Q: How does a nanobody grip a patch of helix, strand and loop where greasy side chains and proline rings lie among polar backbone groups? The target is a fungal AMP-binding enzyme C-terminal domain-containing protein.

Target sequence: MTAKYAPVEGETGRPKELWVKGPNVFLGYLNNPKANGESFSEDGYYKTGDVGYEDESGHFYITDRVKELIKYNGFQVAPAELEAIALWHPAIADVAVTGIKDGQSGTELPRAYVVVAPGYEGSQNTADAIYQYVSDQVINYKRLRGGVRFVPAIPRNPSGKILRRELKKLDRVVKL

Starting nanobody: EVQLVESGGGLVQAGGSLRLSCVASGIDVETSKMAWYRQPPGNERDWVATIMRKYTFYADSVKGRFTVSRDNAKNTLYLQMNSLEPEDTATYYCWDNSKRIWGQGTLVTVSS

Predicted complex (target, then binder):
Amino acid sequence: MTAKYAPVEGETGRPKELWVKGPNVFLGYLNNPKANGESFSEDGYYKTGDVGYEDESGHFYITDRVKELIKYNGFQVAPAELEAIALWHPAIADVAVTGIKDGQSGTELPRAYVVVAPGYEGSQNTADAIYQYVSDQVINYKRLRGGVRFVPAIPRNPSGKILRRELKKLDRVVKL
Amino acid sequence: EVQLVESGGGLVQAGGSLRLSCVASGIDVETSKMAWYRQPPGNERDWVATIMRKYTFYADSVKGRFTVSRDNAKNTLYLQMNSLEPEDTATYYCWDNSKRIWGQGTLVTVSS
Repeated sequence: MTAKYAPVEGETGRPKELWVKGPNVFLGYLNNPKANGESFSEDGYYKTGDVGYEDESGHFYITDRVKELIKYNGFQVAPAELEAIALWHPAIADVAVTGIKDGQSGTELPRAYVVVAPGYEGSQNTADAIYQYVSDQVINYKRLRGGVRFVPAIPRNPSGKILRRELKKLDRVVKL
Repeated sequence: EVQLVESGGGLVQAGGSLRLSCVASGIDVETSKMAWYRQPPGNERDWVATIMRKYTFYADSVKGRFTVSRDNAKNTLYLQMNSLEPEDTATYYCWDNSKRIWGQGTLVTVSS
């Protein structure tokens, strides 16, 4: 199997998509030339939709999905990076990060949905502490400008995958 | 299968020291976010210290007196408690964040 990382389409950024090619790689969708054109590069690589990096030894590490990258002011922000950093904070039992739409600017803002650890309250003081902690660990454009929202649980499927769509529904309920 | 067992509690005079141990089974202390909590008599369980990888965090009330550490080969979490005060009297609990489990606790009594 041959693999490479390609820039995520549409914008400049640090995250790169994993593209793969080999005899065991999916050959295409039956009777769907549009899906095949979108899923394969011109030189025959399958676009996995996974974002990650390759170390000096040639090992690939998957960190995110392309569709889950947060697009803040021309920057690509990876939710998994922010989730890993936030989880270090003692107040956090579980966390998910997603982009929320800023109505005025049209950009996405990183927002953390947090389940508090035992002994902590979902207070503004806790939210400010989490915001500041993450801000101290990341470069400016990765800051949690979408804020910190406390939730009773992070929605996950049985395999443990975060159901980010379920979290985003909370942002729409306020207007209805 | 998944278990945390605390030990090392006891009676100690103010100004003294104790080291608590938390032996983990079914949990890898090297990679887990783990913490110490304490429950003073008649009170709620309060956060004391957290360790994740090389990062450690302490409640203000214990900062400079308590040190959390681990021995990965023994799969054991430690809490070194120095300069103990009567206000440190509590049942001390080990907590694992990923499995969301508590140990059974070990009682520390600090006499004046």

A: It has to cover the nonpolar surface without stranding the polar groups. All structures and binding changes here are computed, not measured, and numbering is sequential along each chain, with no antibody scheme.

In the starting model, the binder's CDR1 residue K33 hydrogen-bonds to the target backbone at L87, H89 and I92. CDR2 covers the target's L87, W88, P90 and Y133, while N97 in CDR3 meets target A93. The binder's Y37, W95 and W102 gather around target P118, and its W47 lies against target P90 and Y120. Each round mutates the incumbent, the best binder so far.

Q: Does R53P improve affinity?

A: No, predicted affinity drops sharply. R53, in CDR2, has no steady target contact, yet with proline the binder finds no reliable placement. Proline restricts the backbone and may distort this version of the loop.

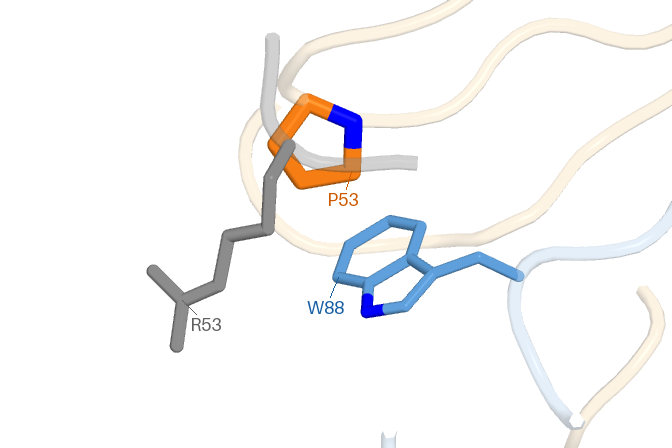
R53P near target W88, with the old side chain gray, the new one orange and target residues blue. Throughout, dashed lines are the polar contacts of just the one model drawn; the text counts only contacts that most of the models share.

Q: Is binding impaired by Y55F/F57I/N97M?

A: Yes, severely, and the model cannot place the variant with confidence. In CDR2, Y55 rests on target W88, and F57 spans target W88, P90 and Y133. The mutations remove a hydroxyl, an aromatic ring and the amide of N97, which hydrogen-bonds to the target's A93 backbone. Any of these losses could matter.

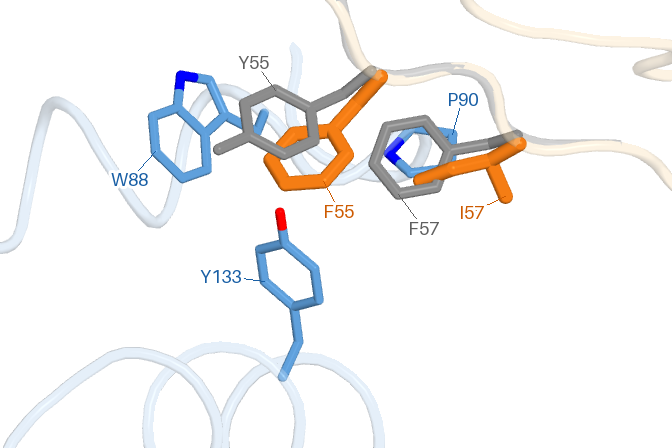
F57I and Y55F, overlaid on the earlier pose, with target W88, P90 and Y133.

Q: Is M34L/M52T/K99N an upgrade over the incumbent?

A: Yes, it is a predicted upgrade and becomes the incumbent. Positions 34 in CDR1 and 99 in CDR3 make no steady target contact before or after. M52 touches target L87 and W88, whereas the shorter T52 touches only W88, which the binder's K54 now also reaches. CDR2 may settle better around the tryptophan, but no single mutation can take the credit.

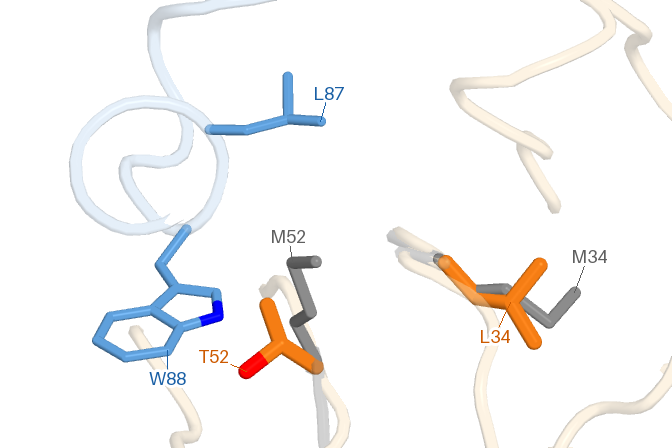
M52T and M34L, with target L87 and W88.

Q: Is D28T enhancing, neutral or detrimental?

A: Neutral, by prediction, so D28 stays. Neither side chain at this CDR1 position holds a contact with the target, which probably explains why losing the charge matters little.

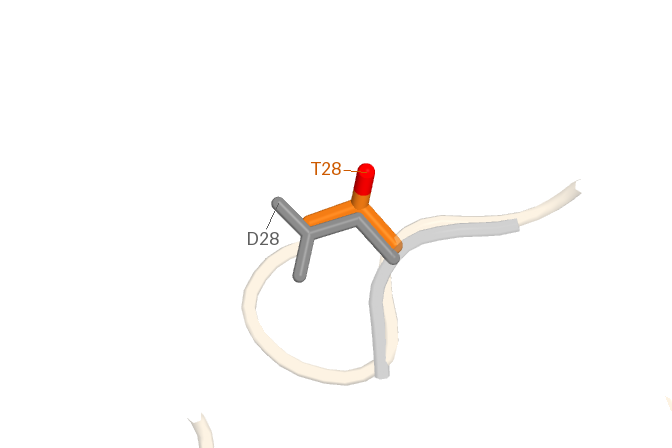
D28T, with no target residue close enough to draw.

Q: Should K33M/K54L/F57I be avoided?

A: Yes, modelled binding falls steeply, and no dependable pose emerges. Methionine has roughly the reach of K33 but cannot donate its hydrogen bonds to the target backbone. K54L changes a contact with target W88, and F57I removes the ring over target W88, P90 and Y133. Their separate costs are unknown.

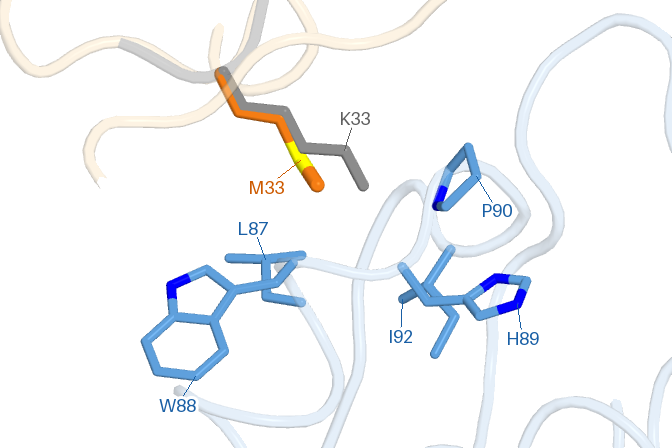
K33M, overlaid on the earlier pose, with target L87, W88, H89, P90 and I92.

Q: Can you tell me whether F57E/N97Y/R100Y improves affinity?

A: No, computed affinity drops a long way, leaving the placement uncertain. F57E brings a charge to a largely nonpolar patch, and N97Y puts a bulky ring where an amide meets the target's A93 backbone. R100Y removes a salt bridge that the incumbent's CDR3 makes with target D94. Each is a plausible contributor.

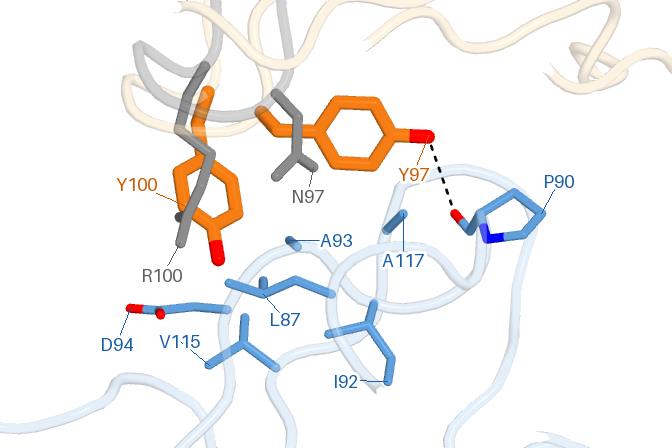
N97Y and R100Y, with target residues including A93 and D94.

Q: Does K33F impair binding?

A: Yes, badly: the prediction no longer settles on a pose. Lysine's ammonium group suits the backbone carbonyls of target L87, H89 and I92, and a phenyl ring offers them no donor. Since this mutation comes alone, it is direct evidence that the design depends on K33.

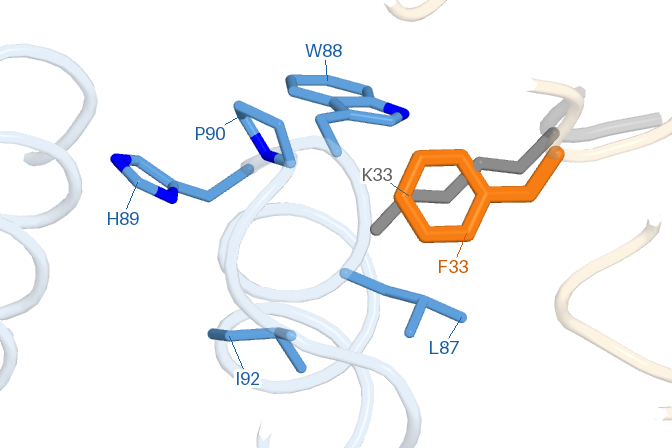
K33F, overlaid on the earlier pose, with target L87, W88, H89, P90 and I92.

Q: Is T50K an upgrade?

A: No, it is a large predicted downgrade. T50, in CDR2, sits against target P90. The lysine instead touches target W88 and hydrogen-bonds to its backbone, but with the binder in a different pose. A long, charged side chain probably does not fit the original arrangement.

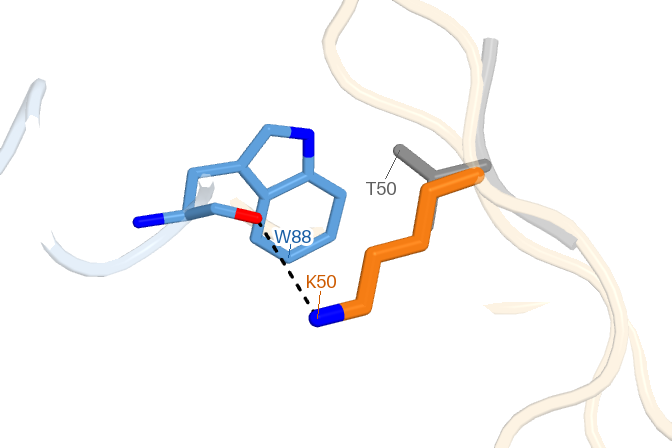
T50K and target W88, with the old binder laid onto the new pose.

Q: How would you classify T52V?

A: Enhancing, in the model, and it joins the incumbent. Valine keeps threonine's branched shape and its contact with target W88, but swaps the hydroxyl for a methyl. That likely suits the indole ring better, even though the binder's K54 loses touch with it.

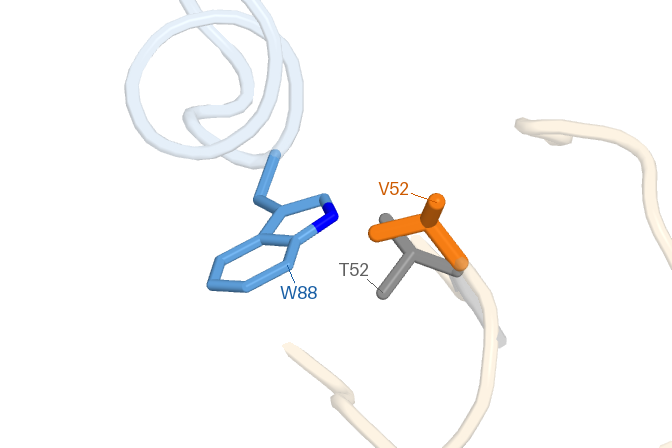
T52V beside target W88.

Q: Should K33R/R53A/Y55E be avoided?

A: Yes, predicted binding drops heavily, with no trustworthy placement. In this incumbent both R53 and Y55 lean on target W88, so alanine removes surface there and glutamate adds charge. Arginine keeps the charge of K33, but its broad tip may not fit the same backbone groups. The combination hides which matters most.

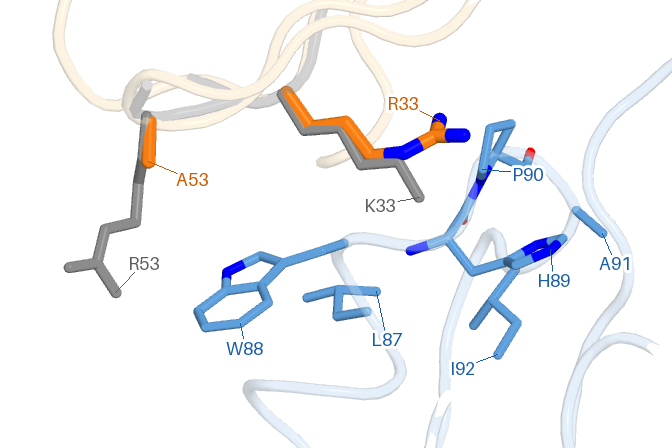
K33R and R53A, overlaid on the earlier pose, with the target stretch from L87 to I92.

Q: Does F57N improve affinity?

A: No, expected affinity falls sharply, and the pose is unresolved. A small polar amide presumably cannot replace the broad ring lying across target W88, P90 and Y133. This single change shows that position 57 matters in its own right.

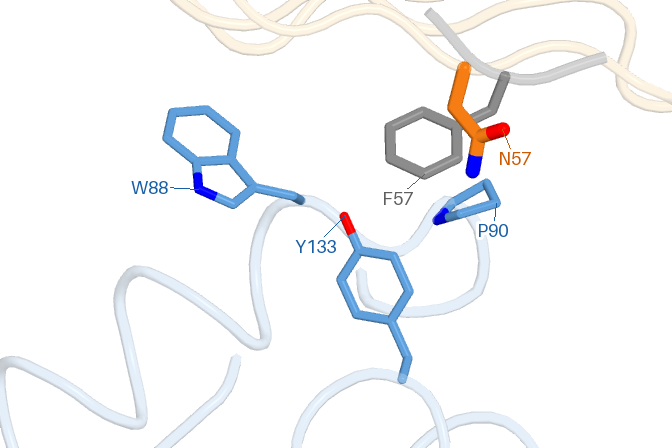
F57N, with target W88, P90 and Y133.

Q: Is binding impaired by R53P on the present incumbent?

A: Not at all; predicted binding is enhanced, and P53 is carried forward. Proline takes over arginine's contact with target W88. The binder's K33 now touches that tryptophan too, while Y55 and F57 let go of it.

The same mutation is very costly in the starting design, which lacks L34, V52 and N99. With valine next door, proline may stabilize a loop shape that fits W88, though the contacts do not establish the cause.

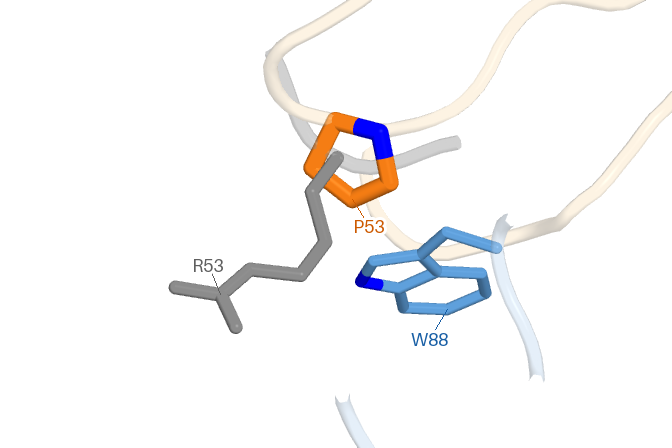
R53P beside target W88.

Q: Is P53L/F57L/R100E an upgrade?

A: No, it is a steep computed downgrade with no convincing pose. P53L frees the backbone beside target W88, and F57L removes the aromatic face against target P90 and Y133. R100E turns the salt bridge with target D94 into a likely repulsion. The blame cannot be divided.

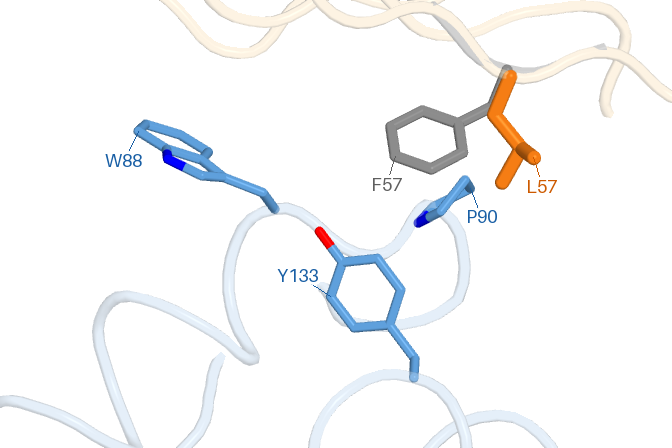
F57L, overlaid on the earlier pose, with target W88, P90 and Y133.

Q: Would you call T50M enhancing, neutral or detrimental?

A: Strongly detrimental, by prediction. Methionine touches target P90 just as threonine does, so the contacts alone do not explain it. Taken with T50K, it suggests there is little room here for a long side chain, charged or not.

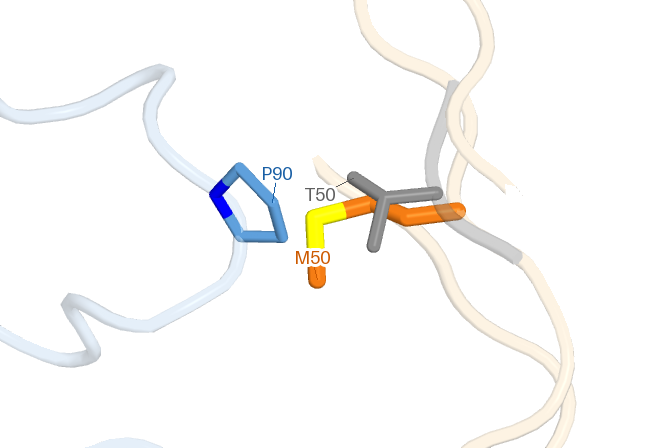
T50M beside target P90.

Q: Should P53L/F57H/W95Y be avoided?

A: Yes, modelled binding drops greatly. L53 loses proline's contact with target W88, which the binder's K33 also leaves and Y55 regains. H57 still lies against target P90 and Y133, and adds hydrogen bonds to Y133 and the W88 backbone. In CDR3, Y95 meets target P118 with a smaller ring than tryptophan's. The new hydrogen bonds may not repay the lost nonpolar surface, though no one mutation can be singled out.

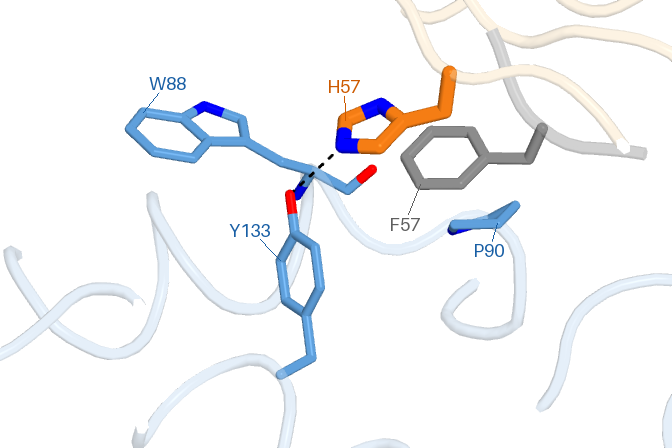
F57H, with target W88, P90 and Y133.

Q: Which design comes out best overall?

A: The one carrying M34L/M52V/R53P/K99N. It is predicted to bind far better than the start, with a confidently modelled interface.

Final nanobody: EVQLVESGGGLVQAGGSLRLSCVASGIDVETSKLAWYRQPPGNERDWVATIVPKYTFYADSVKGRFTVSRDNAKNTLYLQMNSLEPEDTATYYCWDNSNRIWGQGTLVTVSS

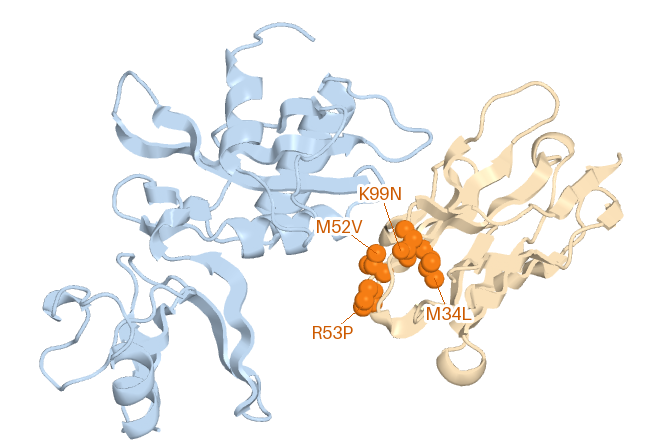
The final complex, target pale blue and binder pale orange, with side chains that differ from the start as orange spheres.

Q: What does this target want from a binder?

A: The predictions favor lysine at binder position 33, donating hydrogen bonds to the target backbone at L87, H89 and I92, and phenylalanine at 57 against target P90 and Y133. They favor a small residue such as threonine at 50, beside P90, and compact nonpolar side chains around target W88: valine at 52 and, in that improved setting, proline at 53.

The best model also keeps the binder's Y37, W95 and W102 around target P118, W47 on target P90 and Y120, N97 on the target's A93 backbone and R100 paired with target D94. None of these is mutated alone, so their individual worth is less certain.

The predictions argue against replacing K33 or F57, lengthening the side chain at 50, or assuming that a proline suited to one version of a loop will suit another.